Side-chain changes in a minibinder against an alligator Myb/SANT-like protein

The starting design was a helical minibinder of 93 residues, modelled with its first two helices against a largely helical surface of the Myb/SANT-like DNA-binding domain-containing protein from Alligator mississippiensis. Binding was never measured; all structures and outcomes here were computed predictions.

Target sequence: MSQKAKASSMELTPQEDDTFDACGHNWTQEELEDLINFWSEERIIDRLESRRNKPVYVEIAKGMQVRGHNRDWTQVYCKIKSLRSAFYRAKDANSF

Starting binder: QSAEELVDAGLMLLIDALREAKKLLKKGGKPESKEALESIIAEAMALIRRLLSIEHGGGEDEEAAIQKAQVFFNIAKRKNKEFEKKLKKIKKQ

Structure prediction before any mutation:
Amino acid sequence: MSQKAKASSMELTPQEDDTFDACGHNWTQEELEDLINFWSEERIIDRLESRRNKPVYVEIAKGMQVRGHNRDWTQVYCKIKSLRSAFYRAKDANSF
Amino acid sequence: QSAEELVDAGLMLLIDALREAKKLLKKGGKPESKEALESIIAEAMALIRRLLSIEHGGGEDEEAAIQKAQVFFNIAKRKNKEFEKKLKKIKKQ
């Protein structure tokens, strides 16, 4: 008898959550900390200012994958953009 | 405003300070400026870790999560103003 009951009791339901961020969901603290470290690295900082910076996001995603995170370059790009957008929205809303 | 938005806004403030401090550190300068920049980097990362520990997606009490996120966002704003003053002073050197 197989113990598949454990695996089948795990929820694999795709949640149609109203927070469908195109960046992927459930970014863990470890993933976000590593993203921020890669994003702020000295060799990355200047290259993100360039007009053609897709290779920089690919490089960050490669670093994330080496760290064991399942995030591709589009998810990395989207998450960084989301953080910037959230900042401006919070600043505009200005709770005092 | 959701807790997630407040956390993300606080993170962005601290990430901006972190990046500026690293840029100035890369340029080099006086030893006391290097020490100050390293302190800003360490403090910013510590606050970033605190903000990241706020797990909004699993919140059973959204109001409590919003209040906690607001507290840490306000802390991040105050510390960011301190960082900006120090960074501005170092930038003029």

The binder's first helix supplied most of the interface, setting Met12, Leu13 and Ile15 against a patch formed by target Ile36, Trp39, Leu83, Arg84 and Phe87. From the second helix, Ile48, Arg49 and Leu52 met the target between Gln29 and Ile36. Each candidate was compared with its parent, the best design up to that point.

1. The first candidate had valine in place of Leu18, leucine in place of Lys22 and methionine in place of Arg49. Leu18 had touched target Ser40, Lys22 had hydrogen-bonded to it, and Arg49 had formed a salt bridge with target Glu33. It ranked far worse, and no reliable pose emerged. Losing the polar links may have mattered, but the changes were not tested separately.

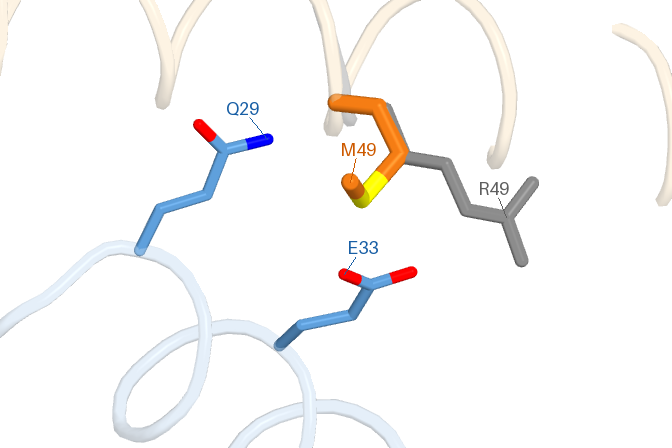
Methionine (orange) in place of Arg49 (gray) near target Gln29 and Glu33 (blue), with the candidate overlaid on the parent's pose. The close-ups each come from a single predicted structure, whose polar contacts are dashed; a bond that most other predictions lack is treated as absent in the text.

2. Asparagine was put in place of Lys92, a third-helix residue with no consistent target contact. Computed binding was essentially unchanged, and the starting design remained the parent. The asparagine also lay clear of the interface.

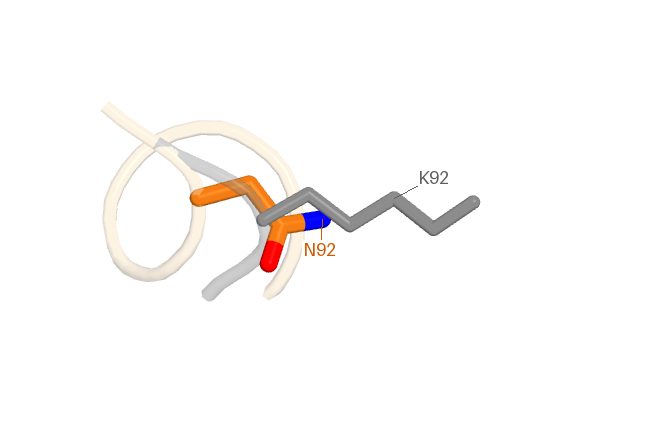
Asparagine in place of Lys92, with no target residue close enough to draw.

3. This candidate combined tyrosine in place of Met12, valine in place of Ile15 and arginine in place of Lys22. Met12 had contacted target Trp39, Leu83, Arg84 and Phe87; Ile15, target Ile36 and Trp39; and Lys22, target Ser40. Computed binding rose sharply, making this the new parent. Tyr12 and Val15 kept the same partners, while Arg22 hydrogen-bonded to target Asn37 and Ser40. Binder Glu5, Ala9 and Met45 gained contacts with target Ala86, Phe87 and Glu33, respectively, and binder Arg19 left target Trp39 and the like-charged Arg84. An aromatic ring may have filled the patch better, although no single change could be credited.

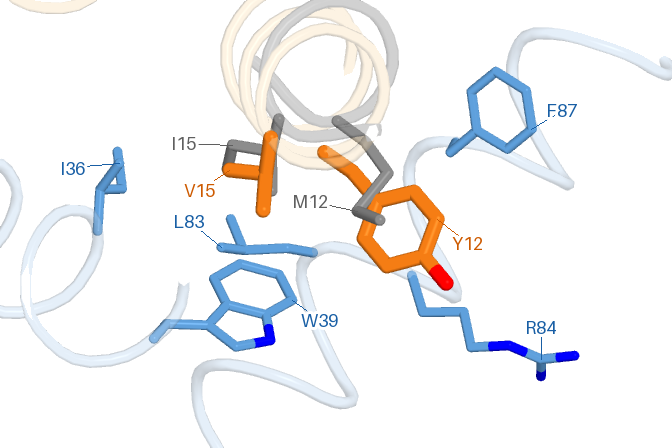
Tyrosine in place of Met12 and valine in place of Ile15, with target Ile36, Trp39, Leu83, Arg84 and Phe87.

4. Glutamate was tried in place of Ser53, which grazed target Gln29. The candidate ranked level with the parent and was not kept. Glu53 was just as peripheral, and a new hydrogen bond from binder His56 to the backbone of target Trp27 brought no evident benefit.

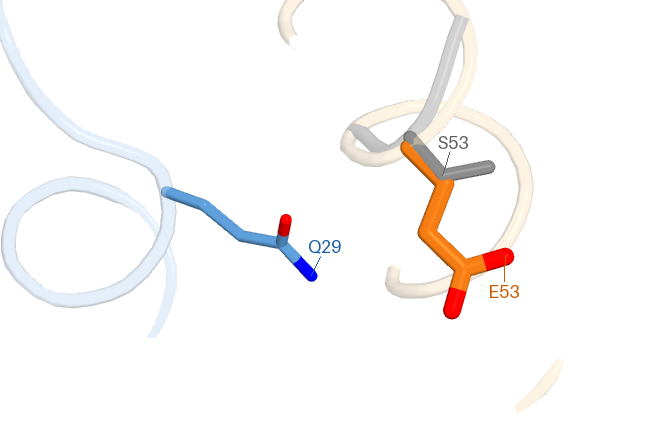
Glutamate in place of Ser53, beside target Gln29.

5. Histidine stood in place of Leu52, which had rested against target Gln29, Leu32 and Glu33. Computed binding fell steeply. His52 touched target Thr28, Gln29 and Leu32, hydrogen-bonding to Gln29 and the Trp27 backbone, but no longer met Glu33. The polar bonds apparently could not replace leucine's nonpolar fit.

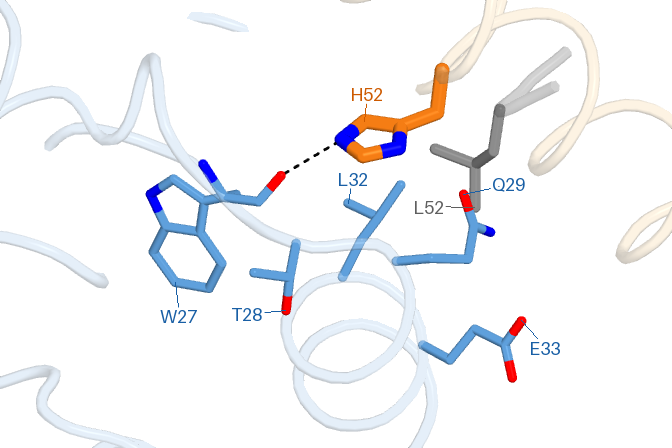
Histidine in place of Leu52, with target Trp27, Thr28, Gln29, Leu32 and Glu33.

6. The next change was glutamine in place of Arg19, which lay against target Ser40 and Ile45 and hydrogen-bonded to the latter's backbone. The candidate ranked better and became the parent. Gln19 kept both neighbours but bonded to the backbone of target Trp39 instead. A shorter, neutral hydrogen-bond donor probably suited this space better.

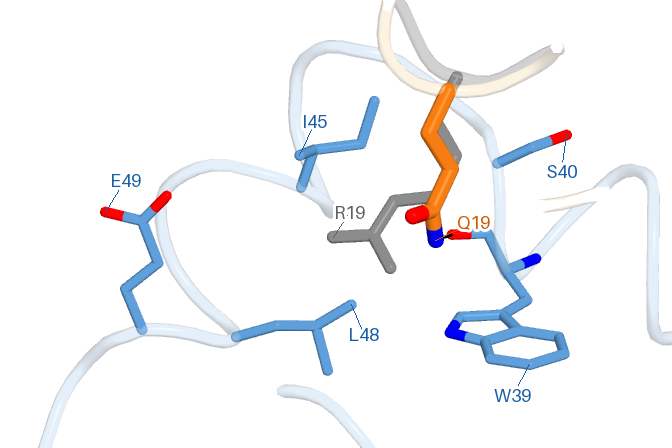
Glutamine in place of Arg19, with target Trp39, Ser40, Ile45, Leu48 and Glu49.

7. Phenylalanine was introduced in place of Leu11, which only brushed target Ile36 and Leu83. The ranking was far worse. The binder could not be placed with confidence, so contacts offered no explanation; the rigid ring may have been too bulky.

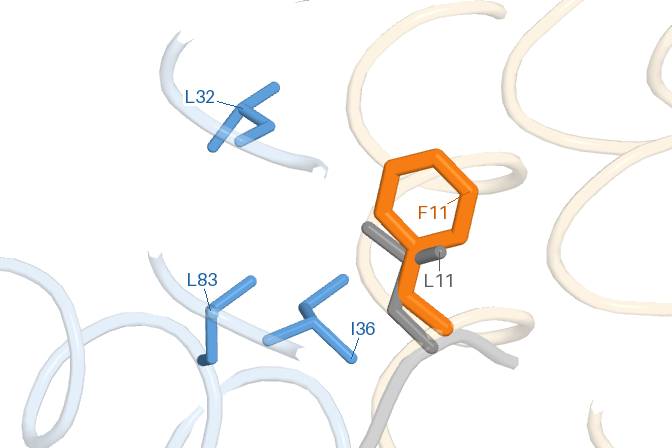
Phenylalanine in place of Leu11, near target Leu32, Ile36 and Leu83.

8. Lysine returned in place of Arg22, which had hydrogen-bonded to target Asn37 and Ser40. Computed binding went up, and the change was carried forward. Lys22 bonded to the backbone of target Ser40 and touched Ile45. Binder Lys23 also met that isoleucine and switched its salt bridge from target Asp46 to Glu49, while binder Lys26 took over Asp46. This rearranged pairing may explain the gain, which suggested that candidate 3 had owed its advantage to position 12, position 15 or both.

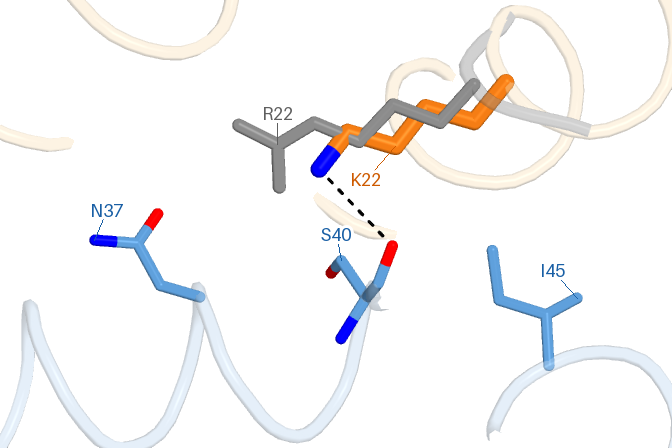
Lysine in place of Arg22, with target Asn37, Ser40 and Ile45.

9. This candidate carried glutamate in place of Leu13, a neighbour of target Phe87. It ranked far below the parent. Glu13 still met the ring, but binder Phe73 and Lys77 lost the contacts with target Phe96 that they had in the parent. A carboxylate was probably costly against an aromatic surface, despite new contacts from binder His56 to target Trp27, Thr28 and Gln29.

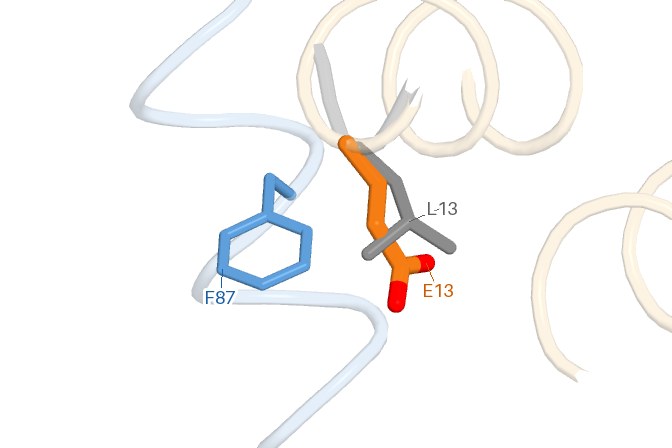
Glutamate in place of Leu13, beside target Phe87.

10. Three changes came together: lysine in place of Leu11, arginine in place of Phe73 and glutamate in place of Lys77. Leu11 had skimmed target Ile36 and Leu83, and the others had leaned on target Phe96. Computed binding dropped heavily, leaving no dependable pose. Charging two hydrophobic positions may have disturbed the fold or the interface, though individual effects were unresolved.

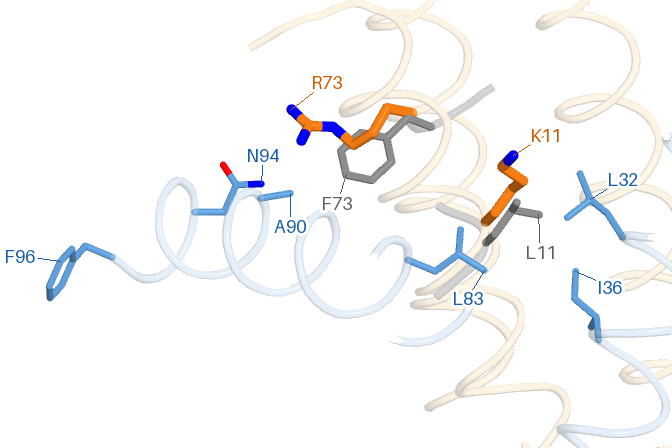
Arginine in place of Phe73 and lysine in place of Leu11, with target Leu32, Ile36, Leu83, Ala90, Asn94 and Phe96.

11. Methionine was tested in place of Leu52, the residue against target Gln29, Leu32 and Glu33. The candidate ranked worse. Met52 retained all those partners; elsewhere, binder Ala9 gained target Ala86 and binder Phe73 lost target Phe96. Leucine's branched shape may therefore have mattered as well as its hydrophobicity.

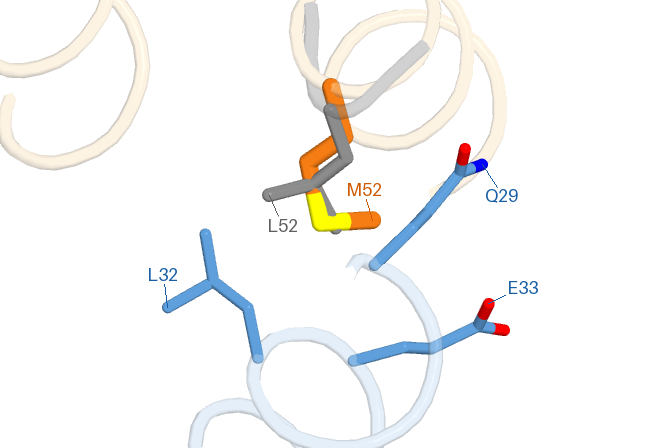
Methionine in place of Leu52, with target Gln29, Leu32 and Glu33.

12. Arginine went in place of Gln67, which had no lasting contact with the target. The ranking hardly moved, and the parent stayed. Arg67 found no partner either, consistent with a site outside the interface.

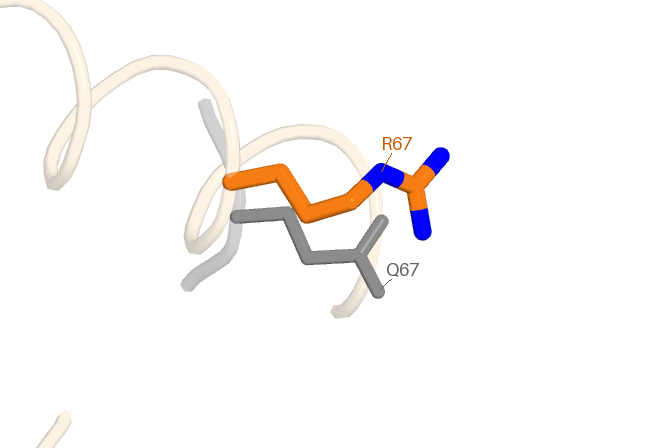
Arginine in place of Gln67, with no target residue within drawing range.

13. Valine was put in place of Asp8, which sat against target Leu83. A large fall in computed binding followed. The binder shifted, bringing Val8 onto target Ala86, Phe87 and Ala90. Binder Glu5 lost its salt bridge to target Arg89, and binder Tyr12 left target Trp39. The added hydrophobic surface may have favored a poorer alignment of the helix.

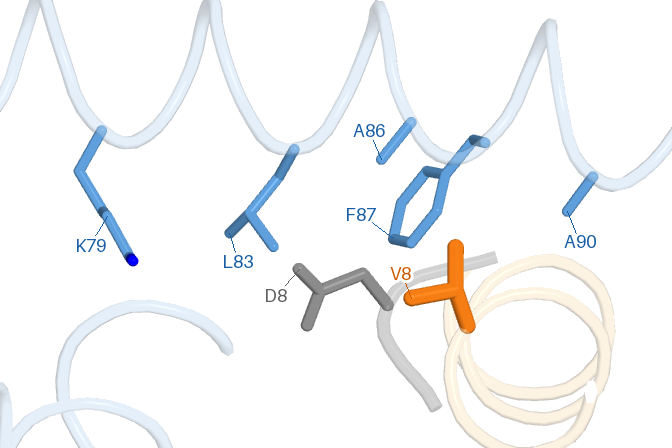
Valine in place of Asp8, with target Lys79, Leu83, Ala86, Phe87 and Ala90.

14. The change here was alanine in place of Gly10, which did not regularly touch the target. The candidate ranked about the same and was set aside. Ala10 made no steady contact either. Neither alanine's helix preference nor added contacts, including binder Leu13 with target Phe96, yielded a clear gain.

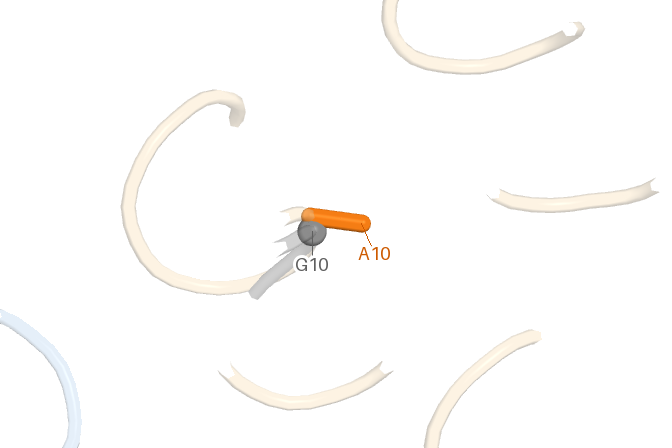
Alanine in place of Gly10, with no target residue near enough to show.

15. Tryptophan was tried in place of Tyr12, which lay among target Trp39, Leu83, Arg84 and Phe87. Computed binding held steady, and tyrosine was retained. Trp12 reached the same residues, suggesting that the patch accepted either aromatic side chain without rewarding extra size.

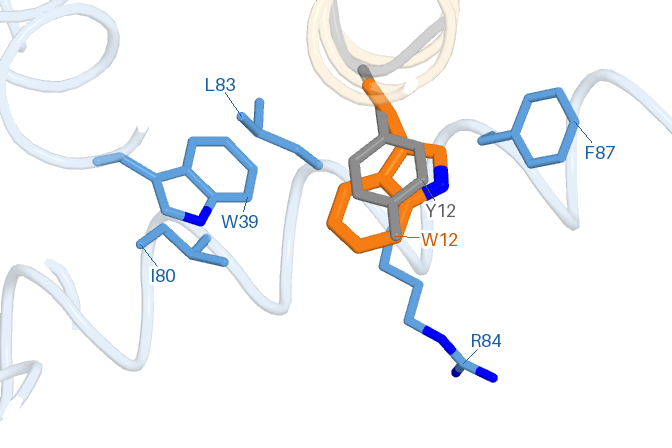
Tryptophan in place of Tyr12, with target Trp39, Ile80, Leu83, Arg84 and Phe87.

16. Glutamine stood in place of Glu4, which had marginal contact with target Lys79. With no clear difference in rank, the parent was kept. Gln4 had no regular target partner, so the original charge had probably contributed little.

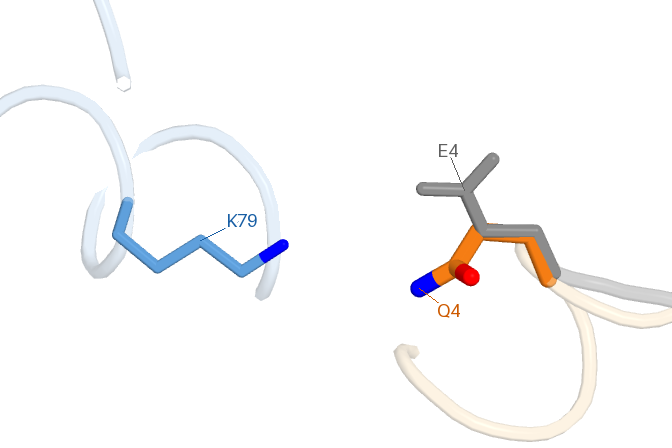
Glutamine in place of Glu4, near target Lys79.

17. This candidate had methionine in place of Leu11, at the fringe of target Ile36 and Leu83. Computed binding went down. Met11 touched both just as lightly, and binder His56 gained target Thr28 and Gln29, so the contacts did not explain the decline. Leucine may have supported the binder's own packing better than methionine or phenylalanine.

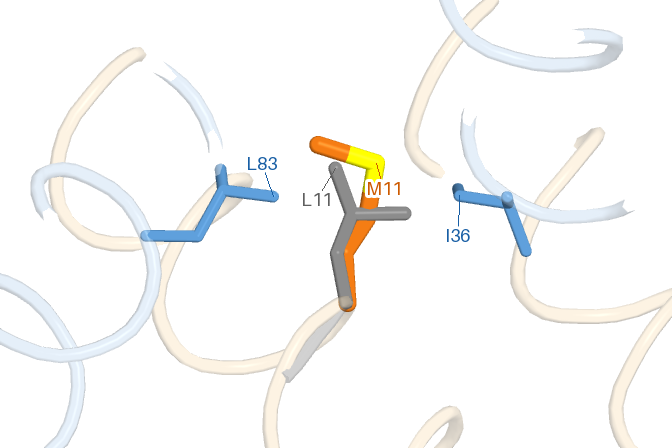
Methionine in place of Leu11, near target Ile36 and Leu83.

18. Glutamate was introduced in place of Val15, which rested on target Ile36 and Trp39. The result ranked worse than the parent. In a shifted pose, Glu15 kept those contacts and added a salt bridge to target Arg43 and a hydrogen bond to the backbone of target Ser40. Binder Gln19 and Lys22, however, lost their bonds to the target backbone. Satisfying the new charge seemingly displaced more useful interactions.

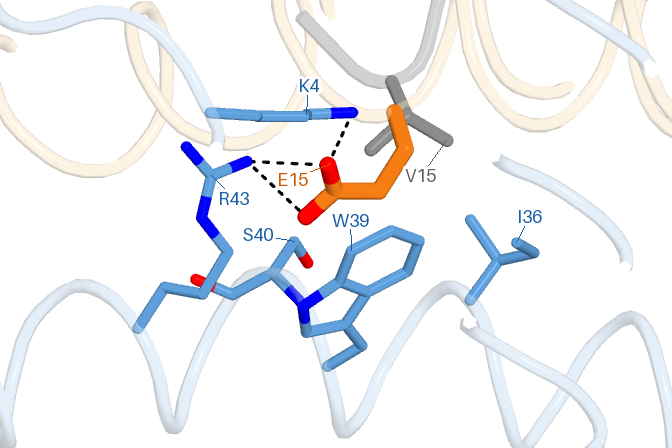
Glutamate in place of Val15, with target Lys4, Ile36, Trp39, Ser40 and Arg43.

19. Proline went in place of Leu52, which contacted target Gln29, Leu32 and Glu33. Computed binding decreased. Pro52 had no stable target contact, the pose moved, and binder Gln19 lost its bond to target Trp39. Proline likely removed useful packing and may have distorted the second helix.

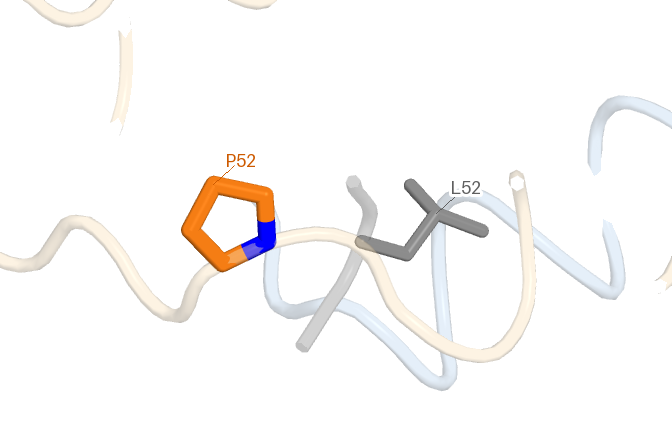
Proline in place of Leu52, with the parent overlaid on the new pose and no target residue close enough to draw.

The best design overall was candidate 8, which ranked far better than the start and had a confidently predicted interface. It carried tyrosine in place of Met12, valine in place of Ile15 and glutamine in place of Arg19, with the original Lys22 restored.

Final binder: QSAEELVDAGLYLLVDALQEAKKLLKKGGKPESKEALESIIAEAMALIRRLLSIEHGGGEDEEAAIQKAQVFFNIAKRKNKEFEKKLKKIKKQ

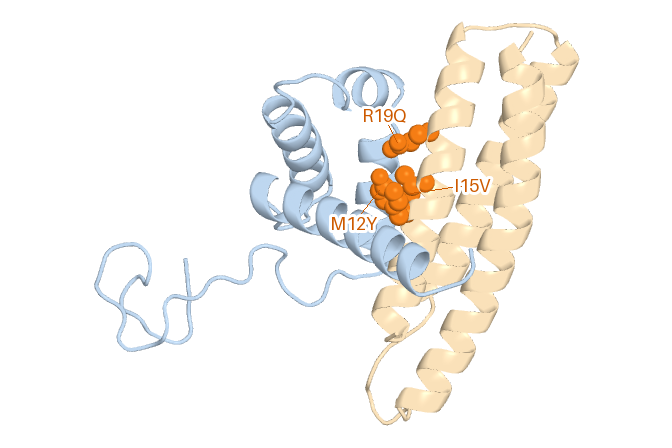
The final complex, with the target pale blue, the binder pale orange and side chains that differ from the start as orange spheres.

The predictions favored a first helix with a hydrophobic centre: tyrosine or tryptophan at position 12 against target Trp39, Leu83, Arg84 and Phe87, leucine at 13 against target Phe87, and a branched nonpolar residue at 15 against target Ile36 and Trp39. Further along, they preferred glutamine at 19 and lysine at 22 over arginine, each bonding to the target backbone. Salt bridges flanked this centre, joining binder Glu5, Lys23, Lys26 and Arg49 to target Arg89, Glu49, Asp46 and Glu33, respectively, although none of those binder residues was changed alone. Leucine was the preferred residue of those tried at 52 and, despite its light contact, at 11, while binder Phe73 and Lys77 covered target Phe96.

The predictions disfavored glutamate at 13 or 15 and valine in place of Asp8, and they were indifferent to the peripheral changes at 4, 10, 53, 67 and 92. An added hydrogen bond or salt bridge did not raise computed binding when it came at the expense of nonpolar fit or the established pose.